# Side-chain edits in a minibinder against a DUF7738 protein

The target was a DUF7738 domain-containing protein from Desulfobacteraceae bacterium 4572_87, possibly a single domain of it. Its binding site spanned strands, loops and a short helical stretch, mixing acidic residues with hydrophobic ones.

Target sequence: MVHKVGDKQMKSEFSFNTNSRIIFSNSGMKFKDNTIVLPTKASNLIEIFGSQPRILNADKETGNMFYFWDNLGIYAIKDVKSETIVEISIAMNKDENQEEYYPFSMFNGDIQIEEFVFNGKTSLMKLEKTGMFISESILFLEKKLGKYLLDVEIGDEDELLNVGVFQLPL

Starting binder, a helical protein of 68 residues: SARLTPEQAEELRRNAEKYIKKLPPPAAEELREIVENILESALEDGMTRSKAKRRVFRVIKHFRRQGQ

Predicted starting complex, target first:
Amino acid sequence: MVHKVGDKQMKSEFSFNTNSRIIFSNSGMKFKDNTIVLPTKASNLIEIFGSQPRILNADKETGNMFYFWDNLGIYAIKDVKSETIVEISIAMNKDENQEEYYPFSMFNGDIQIEEFVFNGKTSLMKLEKTGMFISESILFLEKKLGKYLLDVEIGDEDELLNVGVFQLPL
Amino acid sequence: SARLTPEQAEELRRNAEKYIKKLPPPAAEELREIVENILESALEDGMTRSKAKRRVFRVIKHFRRQGQ
Repeated sequence: MVHKVGDKQMKSEFSFNTNSRIIFSNSGMKFKDNTIVLPTKASNLIEIFGSQPRILNADKETGNMFYFWDNLGIYAIKDVKSETIVEISIAMNKDENQEEYYPFSMFNGDIQIEEFVFNGKTSLMKLEKTGMFISESILFLEKKLGKYLLDVEIGDEDELLNVGVFQLPL
Repeated sequence: SARLTPEQAEELRRNAEKYIKKLPPPAAEELREIVENILESALEDGMTRSKAKRRVFRVIKHFRRQGQ
């Protein structure tokens, strides 16, 4: 049954396919039949997301490497010192201010956290009304999921730019 | 779009401080200096507020992953 419920029925950048869902939980990030925990090796993500990511050496301030699966709208950050992936992010809306450090295409699916499902067309107000996120600044909404922290980055027009996950230090 | 103003740079610095103060003192001081340098360069180079914000945010996230 097709229904009009908020932002989920918009056709432009949204997935029409139930296989395009990313689920975040205290067990990690689920994509298709894979559950990803952090930290992990880049080879694991290459196996899951594809064999030809676009790789950029990080800027001088951090030294991190960036892996982009541009066709999926998924990207990851590898800490060079530990040689492990420490963050995975999903681009839901374009952000030209990130330049080459952002996927060329946006993720064509939904994000699920607990029972809440959202995507790039979901309004900031709808996310805020869930009461599940903490906002400490004008930059992003945060949610703790077990040992993980999720960040939803907010654009200048209150659009949901991306959601990322990384492990909180113990 | 519009170039970063000194008032906007100060606002970004104050918002960044909300995250910086959660770090252990040595890491917090290092990150504070880096953020100040980013904002000063952004003002000198005529960077937009949005680009300056993204660069500051990227560095803050890096330290949060390592500053605990």

All structures and binding outcomes here were predicted by computer, not measured. Each mutant was made from the best design so far, called the template, and compared with it. Edited positions always belong to the binder.

## R to M at position 64

R64, in helix 3, formed a salt bridge with target E142 and lay against F166. The edit was predicted to strengthen binding greatly, and the mutant became the template.

Methionine gave up the bridge but stayed on F166, while helix 1 gained contacts with target S137 and I138. A flexible, nonpolar side chain probably suited this aromatic surface better than a charged one.

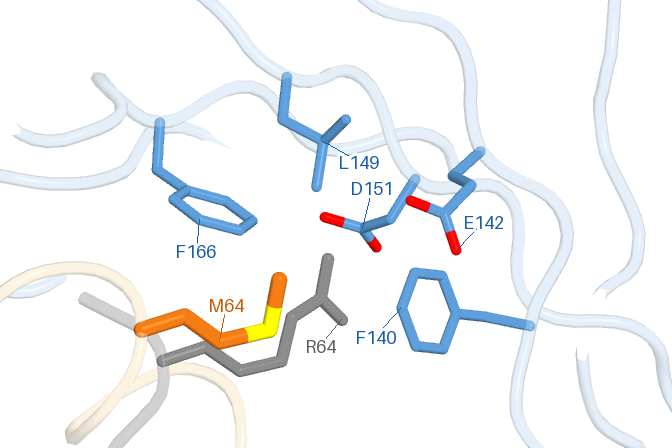
R to M at position 64 near target F140, E142 and F166, with the old side chain gray, the new one orange and target residues blue. Here and below, any dashes link polar atoms that lie close in one sampled model; the description keeps to bonds found in a majority of the models.

## Y to R at position 19

Y19, in helix 1, rested on target S137, L139 and F140 and hydrogen-bonded to S137 and E142. In the model, the edit appeared detrimental to binding.

Arginine touched E136 and paired with E142 but left L139 and F140. The salt bridge apparently could not replace that hydrophobic packing.

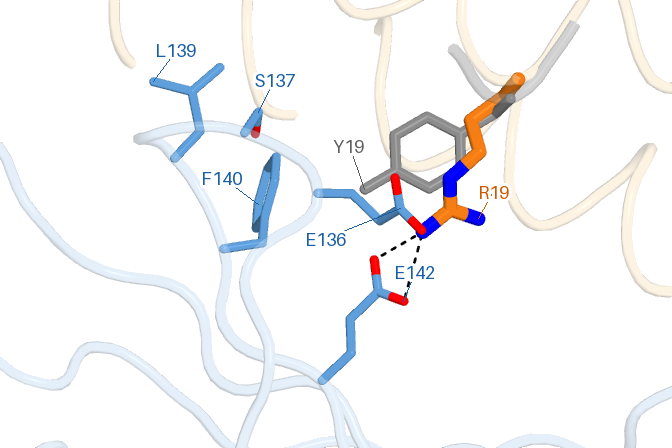
Y to R at position 19, with target E136, S137, L139, F140 and E142.

## K to R at position 61

K61, in helix 3, formed salt bridges with target E87 and D151 and packed against E87 and F166. The mutant was predicted to bind far less tightly than the template.

Arginine kept the bridges and the F166 contact, so local contacts explained little. Helix 1 lost contacts with target I138, hinting that the bulkier tip altered the binder's seating.

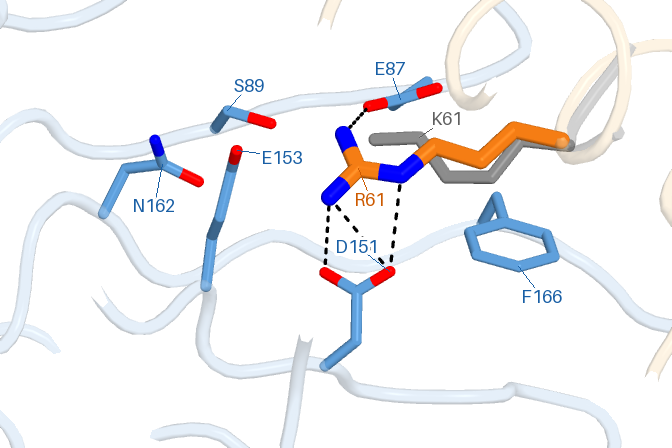
K to R at position 61, with target E87, D151 and F166.

## S to P at position 50 and H to R at position 62

In helix 3, S50 touched target N97 and hydrogen-bonded to D156, while H62 touched target T62 and hydrogen-bonded to N64. Together the edits greatly weakened predicted binding.

The model could not place this mutant reliably. Proline lacks serine's hydroxyl and arginine might have crowded its site, but their effects could not be separated.

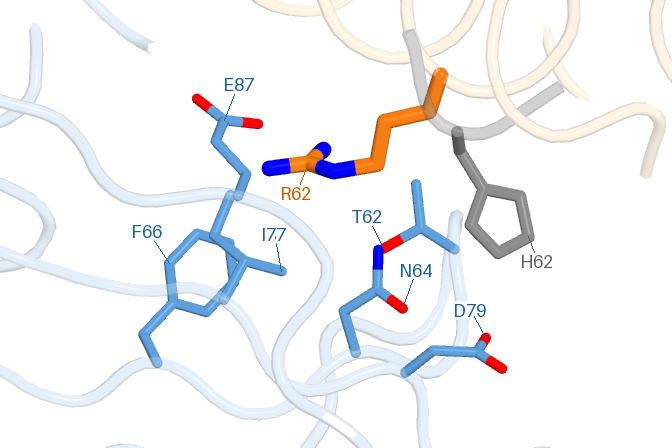
H to R at position 62, with target T62, N64 and D79.

## R to E at position 54

R54, in helix 3, formed salt bridges with target D95 and E153, lay against Q98 and hydrogen-bonded to the I154 backbone. The edit appeared highly detrimental to modelled binding.

No dependable arrangement of the complex emerged. Glutamate probably turned attraction to the target's carboxylates into repulsion.

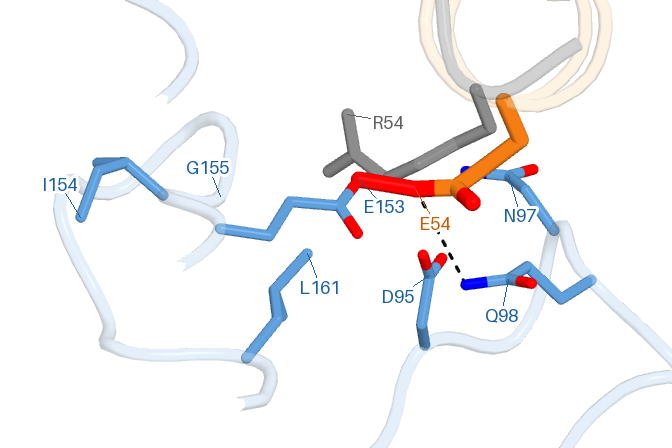
R to E at position 54, with target D95, Q98, E153 and I154.

## R to A at position 65

R65, late in helix 3, lay across target V86 and F166 and paired with E87. The mutant was expected to bind less tightly than the template.

Alanine reached only F166. Arginine had likely contributed both its charge and its long aliphatic stem.

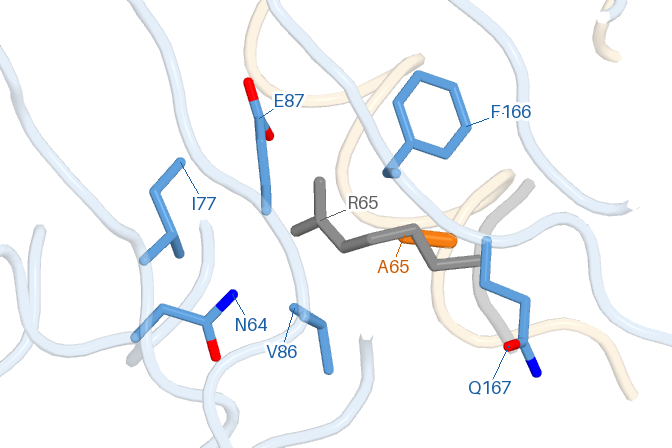
R to A at position 65, with target V86, E87 and F166.

## V to A at position 59 and I to R at position 60

In helix 3, V59 grazed target E61 and T62, and I60 grazed target L139. The pair was predicted to weaken binding sharply.

A59 made no lasting contact. R60 met target F140 and paired with E142, while helix 1 lost contacts with S137 and I138. A long, charged side chain may have disturbed that helix, though neither edit was tested alone.

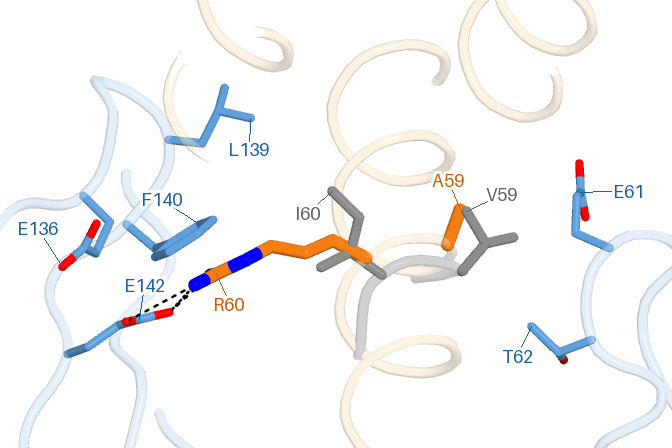
V to A at position 59 and I to R at position 60, with target E61, T62, L139, F140 and E142.

## K to I at position 53

K53, in helix 3, hydrogen-bonded to the backbone of target I138 and leaned on L139. The edit appeared very harmful to computed binding.

Isoleucine packed against L139 and F140 but could not make the hydrogen bond, and helix 1 lost contacts along the same loop. Lysine's reach and positive tip may both have helped seat the binder.

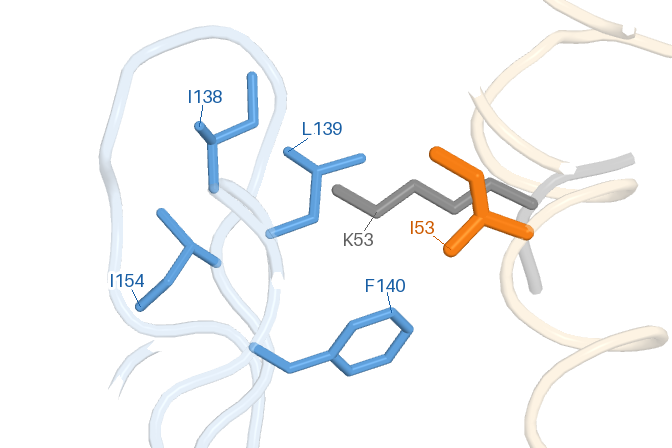
K to I at position 53, with target I138, L139 and F140.

## N to E at position 15 and K to E at position 18

In helix 1, N15 lay along target S137, I138 and L139 and hydrogen-bonded to the I138 backbone. K18 hydrogen-bonded to the backbone of target E136. The mutant was predicted to bind much more weakly than the template.

The binder shifted, and neither glutamate stayed in contact. Added negative charge near E136 was a plausible cause, although each edit's share was unknown.

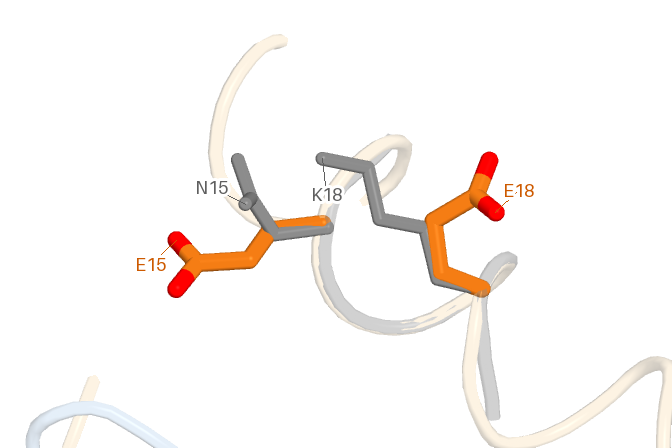
N to E at position 15 and K to E at position 18, with the old binder laid onto the new pose and no target residue close enough to draw.

## F to I at position 57 and H to N at position 62

In helix 3, F57 rested on target F140, D151 and E153, while H62 touched target T62 and hydrogen-bonded to N64. The edits strengthened predicted binding, and both were carried into the new template.

I57 packed against target L139, F140 and E153, and binder K61 now reached F140 too. Asparagine preserved histidine's contacts. The smaller isoleucine may have fitted the hydrophobic patch better, but neither edit could be credited alone.

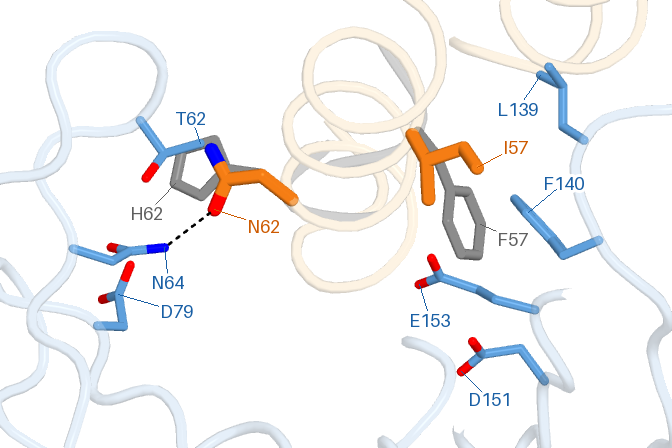
F to I at position 57 and H to N at position 62, with target T62, N64, L139, F140 and E153.

## Y to L at position 19

In this template, Y19 covered target E136, S137, L139 and F140 and hydrogen-bonded to S137 and E142. The edit appeared inconsequential for modelled binding and was not retained.

Leucine lost tyrosine's hydrogen bonds but kept the packing on S137, L139 and F140. Set beside the arginine mutant, this suggested that nonpolar contact mattered more than the hydroxyl.

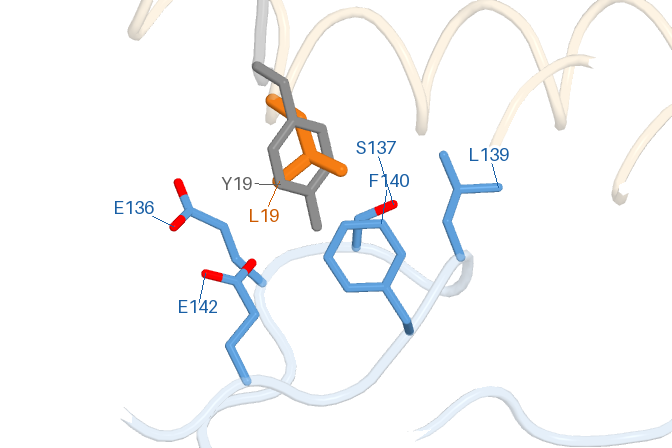
Y to L at position 19, with target S137, L139, F140 and E142.

## N to G at position 15 and Y to L at position 19

Both N15 and Y19 lay against the target loop around S137 and L139, with N15 bonded to the I138 backbone. The mutant was predicted to bind about as tightly as the template, which stayed in place.

Glycine only brushed the loop, while leucine held S137 and F140. The asparagine side chain thus seemed dispensable. Binder K53 also lost its bond to target I138, so that bond alone probably did not explain the result with isoleucine at position 53.

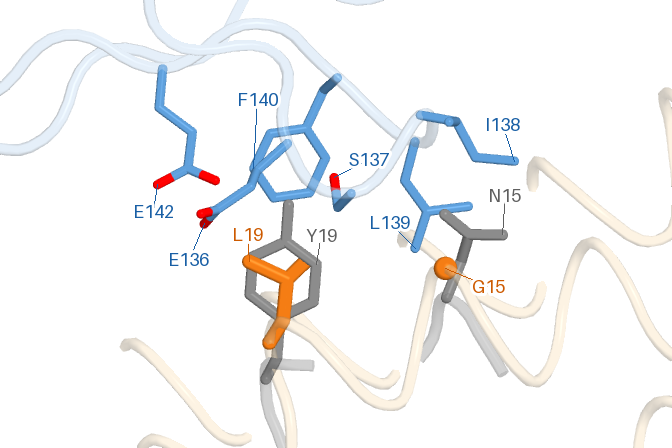
N to G at position 15 and Y to L at position 19, with target S137, I138, L139 and F140.

## N to Q at position 15

N15 contacted target S137, I138 and L139 and bonded to the I138 backbone. The edit left predicted binding essentially unchanged and was set aside.

Glutamine reproduced these contacts, suggesting room for a longer neutral amide.

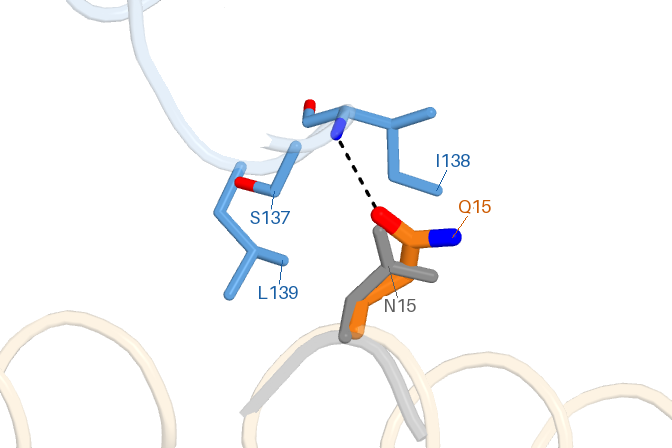
N to Q at position 15, with target S137, I138 and L139.

## Y to L at position 19 and V to I at position 56

Y19 lay on the target loop, whereas V56, in helix 3, had no persistent target contact. The pair appeared neutral for computed binding and was not kept.

Leucine again covered target S137, L139 and F140. I56 only skimmed L139, probably too lightly to matter.

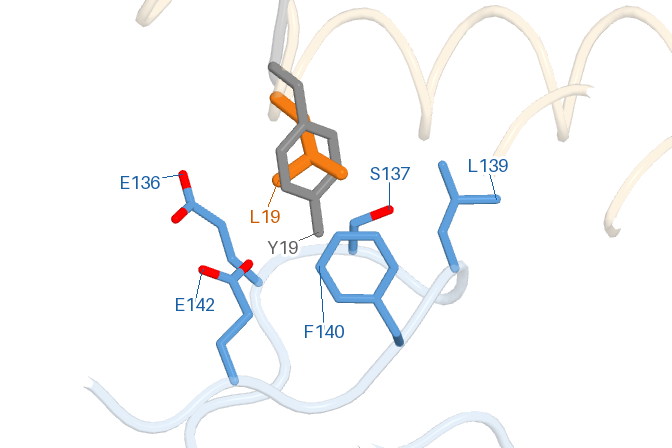
Y to L at position 19, with target E136, S137, L139 and F140.

## R to E at position 14 and Y to L at position 19

R14, in helix 1, made no regular contact with the target, while Y19 covered the loop. The mutant was expected to bind about as well as the template and did not replace it.

Leucine packed as before, and E14 stayed clear of the target. That separation probably made the charge reversal tolerable.

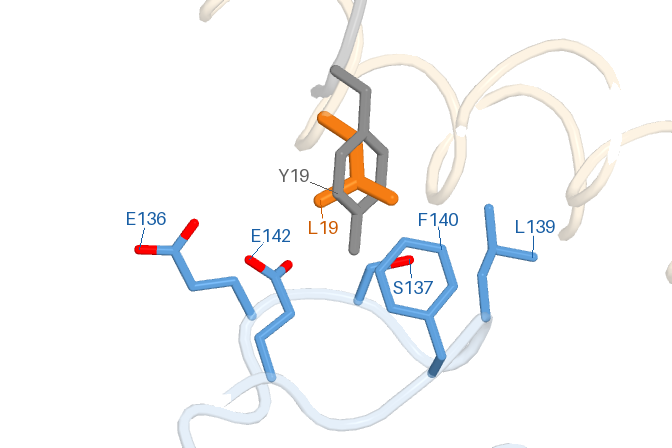
Y to L at position 19, with target S137, L139, F140 and E142.

## I to K at position 60

I60, in helix 3, now packed against target F140. The edit was predicted to weaken binding greatly.

Lysine touched target I138 and F140, hydrogen-bonded to S137 and paired with E142. However, binder N15 and Y19 lost hydrogen bonds to that loop. Like arginine at this position, lysine may have gained its contacts at the expense of helix 1.

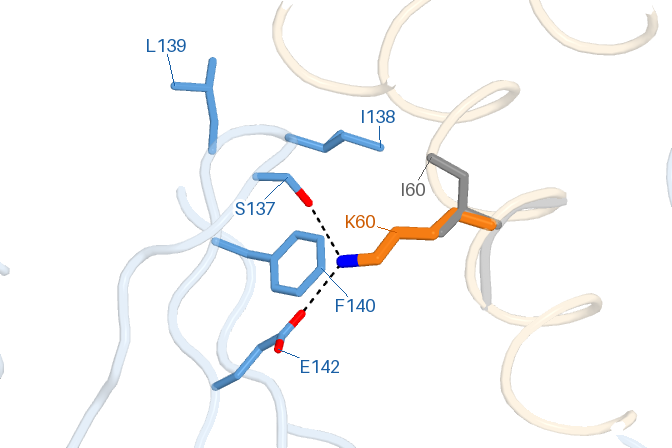
I to K at position 60, with target S137, I138, F140 and E142.

## What the target wants from a binder

The best design carried R to M at position 64, F to I at position 57 and H to N at position 62. It was predicted to bind far better than the starting design, with a confidently modelled interface.

Final sequence: SARLTPEQAEELRRNAEKYIKKLPPPAAEELREIVENILESALEDGMTRSKAKRRVIRVIKNFMRQGQ

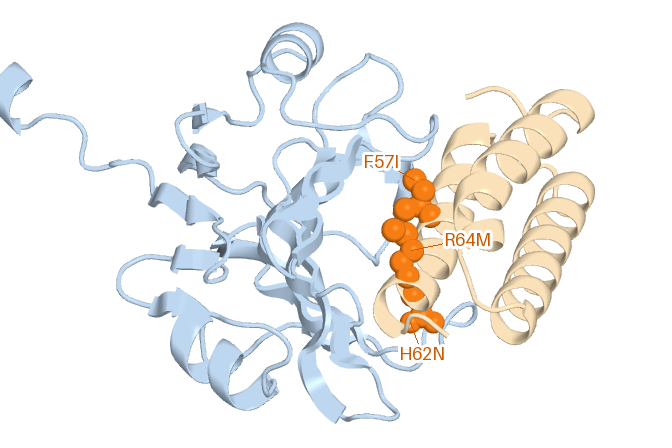
The final complex, with the target pale blue, the binder pale orange and side chains changed from the start as orange spheres.

The predictions favored nonpolar packing on target L139, F140 and F166, supplied by binder I57, I60, M64 and either tyrosine or leucine at position 19. Around that patch they favored long basic side chains: R54 at target D95 and E153, R65 at E87, lysine rather than arginine at position 61, and K53 beside the I138 loop. In the final model, binder K51, R55 and R58 met further acidic residues, though none was tested. A neutral polar residue suited position 62, and position 15 accepted asparagine, glutamine or glycine.

The predictions disfavored glutamate at position 54 or at 15 and 18 together, and proline at 50 combined with arginine at 62. They also disfavored chasing target E142 with positive charge: designs that paired it with position 19, 60 or 64 all had weaker predicted binding than their uncharged counterparts.